# Shaping a minibinder for 2-C-methyl-D-erythritol 2,4-cyclodiphosphate synthase

The target is bacterial 2-C-methyl-D-erythritol 2,4-cyclodiphosphate synthase.

Target sequence: MYKVGIGYDVHQLKVGESLILGGVDIEFDKGIEGHSDGDVLVHSIIDSILGASSNGDLGKYFPSSDPKWKDCSSLKMLNIIYKDLIQGNYKIEHIDAVVILQQPNVSRYIDEMKSNILDTLNAIDFTISIKATTTDRLGFIGEGKGIACQAITTLIENR

Starting binder: GKREKFKKLAEEFEEKFYKILGKPDSIIEFRFELLKEYVSEKFDFKSEESLEKLERIMLNILRRGIRKVNKKKAEKLEKLFEKYLKKFKKVKNQ

Co-folded model of the target and the binder:
Amino acid sequence: MYKVGIGYDVHQLKVGESLILGGVDIEFDKGIEGHSDGDVLVHSIIDSILGASSNGDLGKYFPSSDPKWKDCSSLKMLNIIYKDLIQGNYKIEHIDAVVILQQPNVSRYIDEMKSNILDTLNAIDFTISIKATTTDRLGFIGEGKGIACQAITTLIENR
Amino acid sequence: GKREKFKKLAEEFEEKFYKILGKPDSIIEFRFELLKEYVSEKFDFKSEESLEKLERIMLNILRRGIRKVNKKKAEKLEKLFEKYLKKFKKVKNQ
Repeated sequence: MYKVGIGYDVHQLKVGESLILGGVDIEFDKGIEGHSDGDVLVHSIIDSILGASSNGDLGKYFPSSDPKWKDCSSLKMLNIIYKDLIQGNYKIEHIDAVVILQQPNVSRYIDEMKSNILDTLNAIDFTISIKATTTDRLGFIGEGKGIACQAITTLIENR
Repeated sequence: GKREKFKKLAEEFEEKFYKILGKPDSIIEFRFELLKEYVSEKFDFKSEESLEKLERIMLNILRRGIRKVNKKKAEKLEKLFEKYLKKFKKVKNQ
């Protein structure tokens, strides 16, 4: 049985913070301040996996109020979700994601993002697509004040 | 065997990396967890793709580490990376 989940995450871009996407340090003057490493791409993927498996959202498992997760790698969070909830119960069929930001151009980092995520999920049998787009300078993303990601995950139930 | 030598090399690389870096952040710690798991359980000694993946994992660790230290320490980390990548290649080809 195929199950589909969606994830969406958005963060403010602030001068002097690190920008981490898909576990990759992106060279830029702005980044994401937060309790974790602020990896909006990995967060949206986690939520899409949780959605597809009917397991809630990222905040249920990694609440920002818990200091245990302060500065935790989002890829480690993804690995925990996979091992605890998905492995053995589902097979990941496909992940499709889009990074929505005006600057910088991240195209040269996309293959490394894919590799980090696939390695974290011990991917043997599924594909991942990661794309990037701007908002044509419209709104808070186009003004360089924020970044967003959307992700869709397809799971197959093990029966 | 080769697998046990790989495990030892990964542990040595981590130990020496931390001596240069100081206290690692959780991202570096997790990436070393991935490295150790890969060499212990998943590396295929007959596969060039496995060596490419090993190098990629090690490079991701290096890239984060060098951004956290001064130029002198960054150069030491780069030399450490090259040294251990060469050691892994040598063991694979035995």

All structures and effects on binding here are computed rather than measured, and reflect how a prediction model judges the interface.

## Helices 2 and 3 at the target's Gly23 loop

What does R56A + R64F do? On binder helix 3, Arg56 hydrogen-bonds to target Ser115 and forms a salt bridge with Asp119, while binder Arg64 grazes target Ile20 and Asp25. The step is predicted to impair binding, so the starting binder remains the working design. The model cannot place the variant reliably. Losing Arg56's polar contacts may contribute, but neither swap is tested alone.

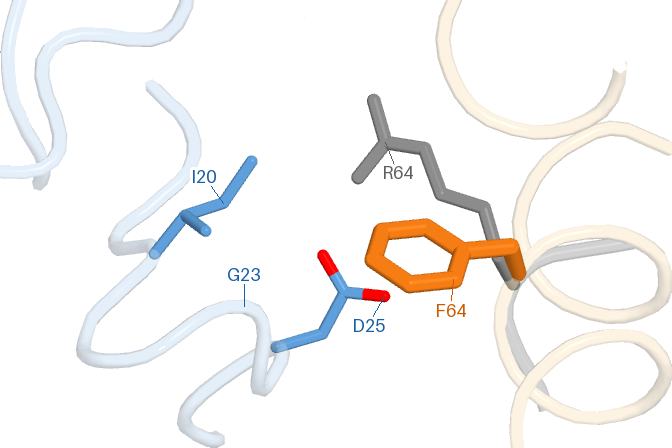
R64F overlaid on the earlier pose near target Ile20, Gly23 and Asp25, with the old side chain gray, the new one orange and target residues blue. Each close-up shows one of several predicted models, with close polar atoms joined by dashes; some don't hold up in repeat predictions, and the text doesn't count them.

How does Y18F + R31Q fare? Binder Tyr18, on helix 1, has no lasting target contact; Arg31, on helix 2, hydrogen-bonds to the backbone of target Gly23. The result is a large predicted gain, and both swaps enter the working design. Gln31 hydrogen-bonds to target Asn116. Binder Ile27 and Leu34 now rest against target Gly23 and Asp119 respectively, and binder Arg56 bonds to target Ala123's backbone. The shorter, neutral glutamine may let helix 2 settle closer, though Phe18 could also contribute.

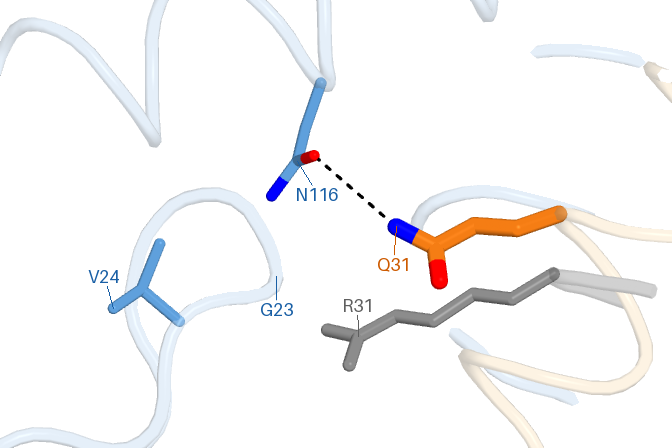
R31Q beside target Gly23, Val24 and Asn116.

What follows from R63N + R64A? Binder Arg63 lies against target Glu112, and binder Arg64 now bonds to target Gly23's backbone and pairs with Asp25. Predicted binding is essentially unchanged, and the swaps are not kept. Both new residues only brush Glu112, while binder Lys42 gains a hydrogen bond to target Asn122. These arginines seem dispensable here, perhaps because other contacts compensate.

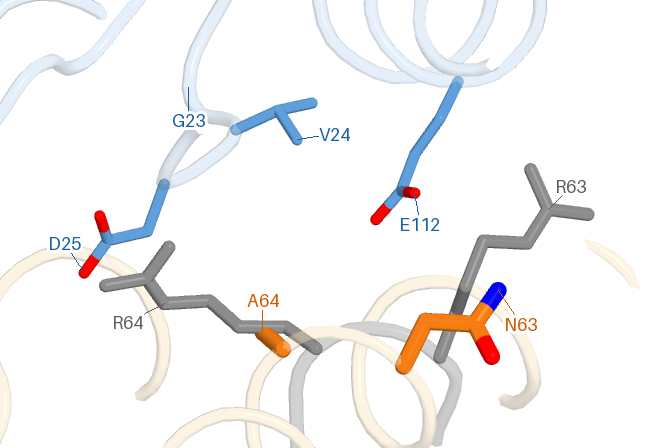
R63N + R64A with target Gly23, Val24, Asp25 and Glu112.

## The face of helix 2 and the contacts at target Glu112

What happens with K42P + R63M? Binder Lys42 lightly touches target Gln87 and Asn122, and binder Arg63 leans on target Glu112. The variant is far inferior by the score and is dropped. No dependable bound arrangement emerges. Proline lacks a backbone amide hydrogen and might disturb helix 2 here, although methionine's share is unknown.

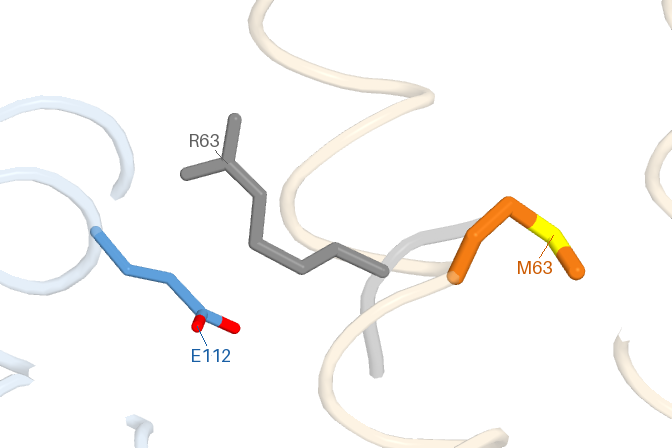
R63M overlaid on the earlier pose beside target Glu112.

How does the interface respond to L34R + R63H? Binder Leu34 sits against target Asp119, and binder Arg63 against target Glu112. A large predicted loss leaves the working design as it is. The variant's placement is uncertain. Arginine could in principle pair with aspartate, but may be too long or too polar for leucine's space.

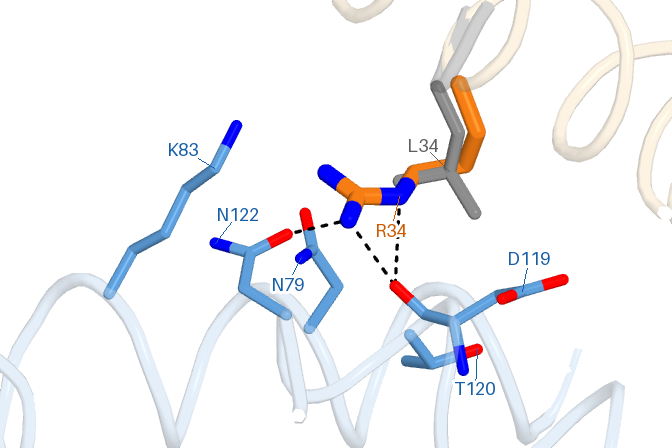
L34R among target Asn79, Lys83, Asp119, Thr120 and Asn122.

What comes of Q31L + E33Y? Binder Gln31 hydrogen-bonds to target Asn116, and binder Glu33 makes a salt bridge with target Lys76. The pair is predicted to impair binding severely and is set aside. There is no trustworthy pose to inspect, but leucine's side chain cannot hydrogen-bond and tyrosine is uncharged, so both links are probably lost.

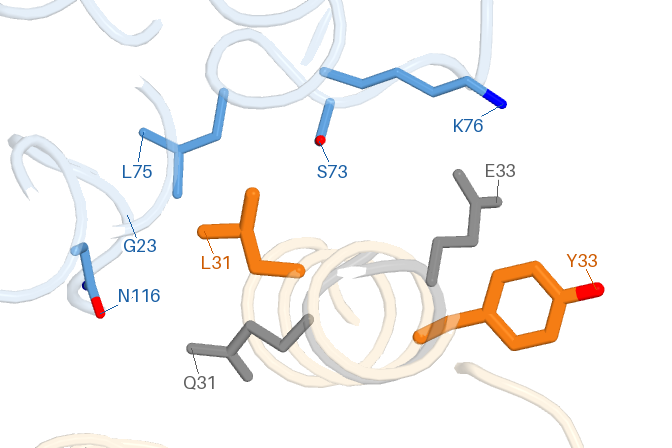
Q31L + E33Y overlaid on the earlier pose near target Gly23, Lys76 and Asn116.

Where does E49L + R67M lead? On binder helix 3, Glu49 has no stable partner on the target, while Arg67 lies against target Tyr109 and pairs with Glu112. This step is inferior by the score and is not kept. Leu49 likewise finds no partner, and Met67 only skims target Asp25. The loss of Arg67's contacts is a plausible cause.

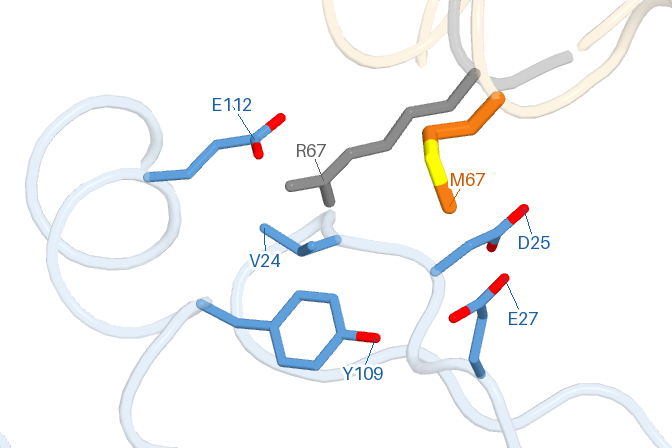
R67M with target Asp25, Tyr109 and Glu112.

What is the effect of E37W + R63Y? Binder Glu37 forms a salt bridge with target Lys83, and binder Arg63 contacts target Glu112. The predicted loss is large, and neither swap stays. Trp37 lies against target Lys83 and Asn122, Tyr63 hardly reaches Glu112, and binder Gln31 loses its bond to target Asn116. Aromatic bulk may be a poor substitute for the charge pair.

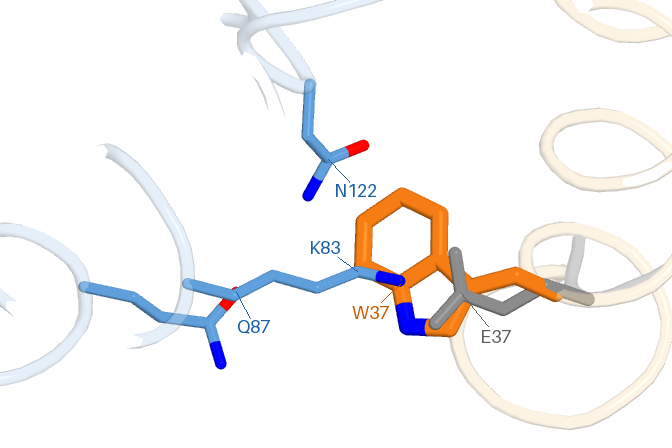
E37W beside target Lys83, Gln87 and Asn122.

How does K42M + R67I compare? Binder Lys42 grazes target Gln87 and Asn122; binder Arg67 engages target Tyr109 and Glu112. The swaps are predicted to impair binding and are discarded. Met42 just reaches Asn122, and Ile67 merely brushes target Asp25. Like methionine, isoleucine gives up the Glu112 salt bridge, suggesting that positive charge matters at position 67.

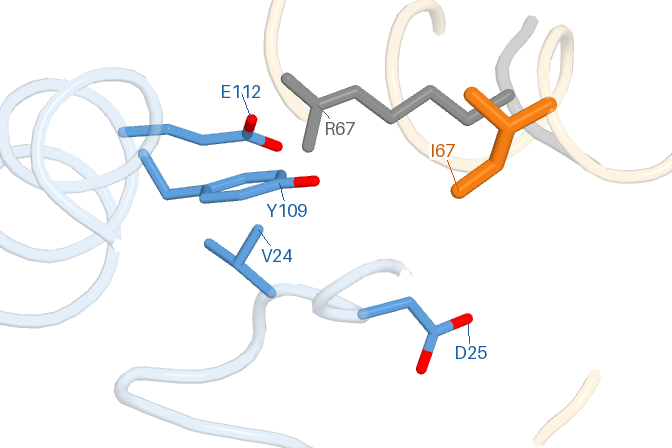
R67I with target Val24, Asp25, Tyr109 and Glu112.

## Around target Ser115, Asp119 and Gly23

What does E33D + N60R bring? Binder Glu33 pairs with target Lys76, and binder Asn60 hydrogen-bonds to target Ser115 and Asp119. By the score it is far inferior, so the working design stands. Arg60 forms a salt bridge with Asp119, but binder Arg56 loses its own and binder Gln31 releases target Asn116. Asp33 holds no steady contact, probably because it is one carbon shorter. The two arginines may also compete for one carboxylate.

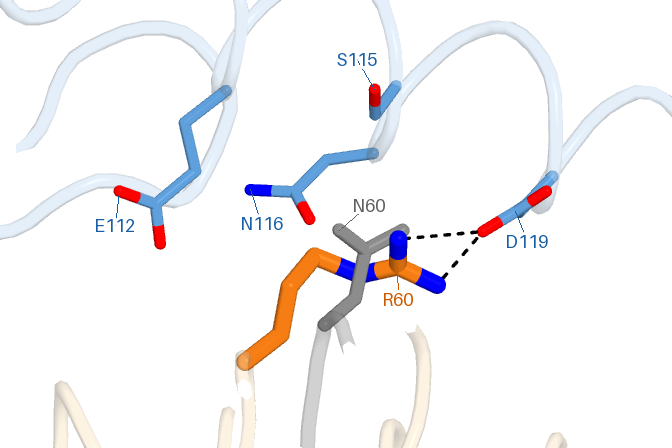
N60R among target Glu112, Ser115, Asn116 and Asp119.

What happens with S26P + R56Q? Binder Ser26 now only skims target Asp71 and Ser73, while binder Arg56 pairs with target Asp119 and bonds to Ala123's backbone. The step is predicted to improve binding, and both swaps are carried forward. Pro26 keeps the same light touch, and Gln56 hydrogen-bonds to target Ser115, which the earlier alanine's side chain could not do. Proline might stiffen the start of helix 2, but the contacts do not clearly explain the result.

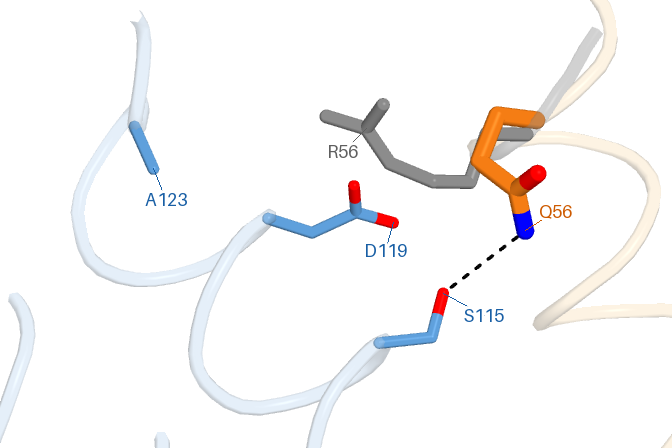
R56Q beside target Ser115, Asp119 and Ala123.

How does I27E + K42E fare? Binder Ile27 nestles against target Ile20 and Gly23, and binder Lys42 grazes target Asn122. This is a large predicted loss, and the swaps are left behind. The model finds no convincing pose. A carboxylate is probably costly in Ile27's nonpolar setting, though the charge reversal at position 42 may also matter.

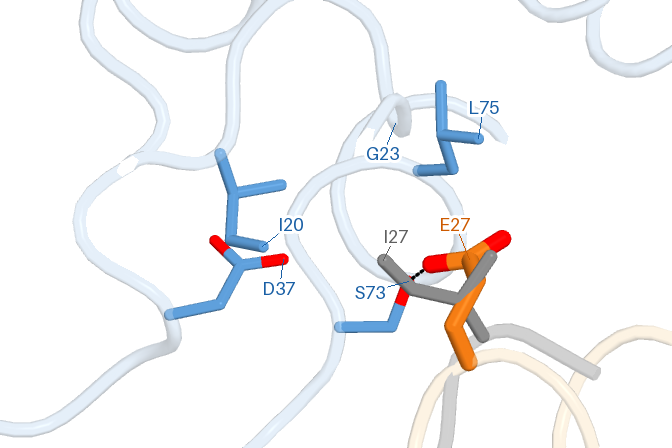
I27E among target Ile20, Gly23, Asp37, Ser73 and Leu75.

What follows from I57K + N60R? Binder Ile57 scarcely reaches target Asp119, and binder Asn60 hydrogen-bonds to target Ser115 and Asp119. The variant is superior by the score and becomes the working design. Lys57 and Arg60 both form salt bridges with Asp119, and Arg60 also bonds to Ser115. Unlike the earlier N60R step, this one retains binder Glu33, adds Lys57 and has no Arg56 to compete, so the swap's value likely depends on its surroundings.

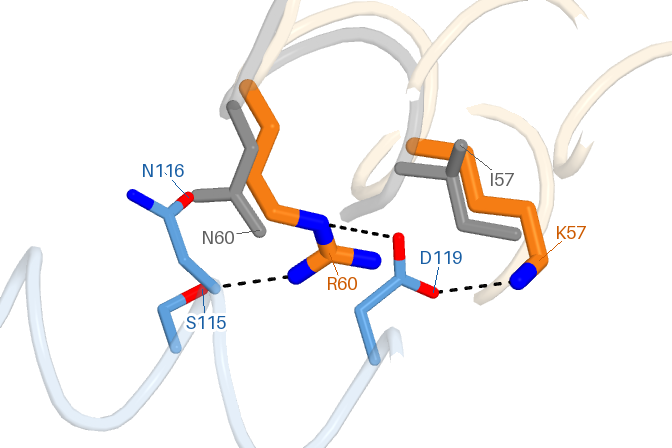
I57K + N60R with target Ser115, Asn116 and Asp119.

Where does K57Q + R64Y lead? Binder Lys57 pairs with target Asp119; binder Arg64 bonds to target Gly23's backbone and pairs with Asp25. The step is predicted to impair binding sharply and is not adopted. Gln57 makes no lasting contact, while Tyr64 keeps the Gly23 bond and adds one to target Asn116. Since R64A was tolerated in an earlier pairing, the likelier causes are Lys57's lost charge or tyrosine's bulk.

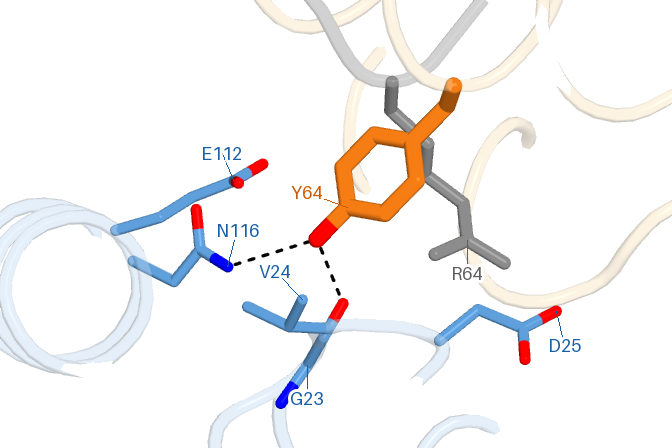
R64Y near target Gly23, Asp25 and Asn116.

What does K57Q + R60K do? Binder Lys57 and Arg60 both pair with target Asp119, and Arg60 also bonds to target Ser115. The outcome is a large predicted loss, so the working design is retained. Lys60 still engages both partners, but Gln57 again disengages, and binder Arg64 loses its bond to target Gly23. Both steps containing K57Q point to the value of Lys57's salt bridge, though neither isolates it.

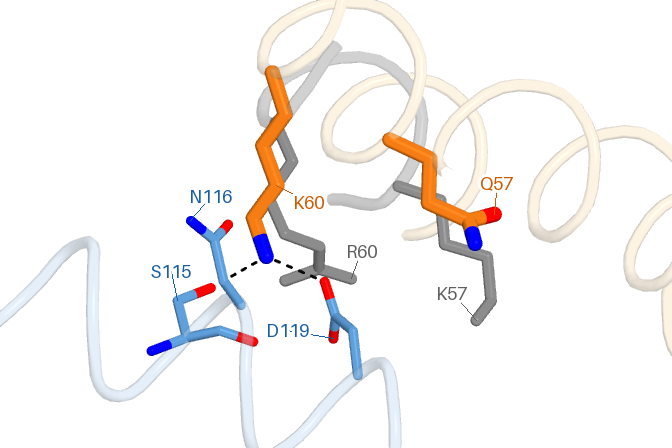
K57Q + R60K beside target Ser115, Asn116 and Asp119.

## The whole interface

The best design carries Y18F + S26P + R31Q + R56Q + I57K + N60R. It is far superior to the start by the score, and its interface is confidently predicted.

Final binder: GKREKFKKLAEEFEEKFFKILGKPDPIIEFQFELLKEYVSEKFDFKSEESLEKLEQKMLRILRRGIRKVNKKKAEKLEKLFEKYLKKFKKVKNQ

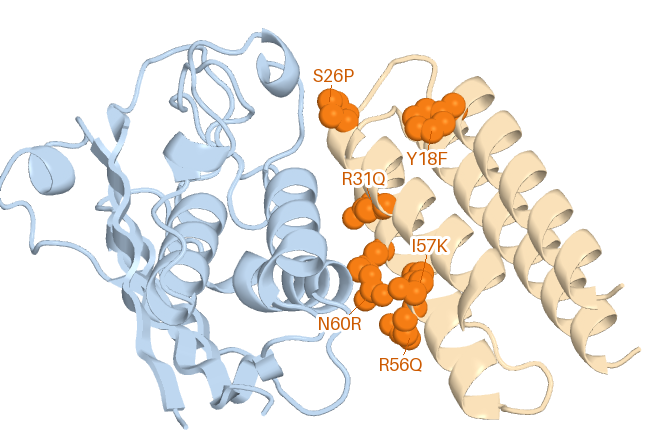
The final complex, with the target pale blue, the binder pale orange and side chains that differ from the start as orange spheres.

On binder helix 2, the predictions favor nonpolar packing alongside acidic side chains. Ile27 meets target Ile20 and Gly23; Phe30 covers target Leu75, Lys76, Asn79 and Thr120; and Leu34 rests on target Asp119. Glutamates at binder positions 33 and 37 reach target Lys76 and Lys83.

On binder helix 3, they favor positive charge, especially Lys57 and Arg60 around target Asp119. Binder Arg67 and the more replaceable Arg63 pair with target Glu112, while binder Arg64 and Lys68 pair with target Asp25. Charge is not favored everywhere: glutamine replaces arginine at binder positions 31 and 56, each as part of a paired predicted gain.

With the caution that every swap came with a partner, the predictions disfavor charge at binder positions 27 and 34, shorter or aromatic replacements for the lysine-facing glutamates, proline at 42, and neutral side chains at 57 and 67.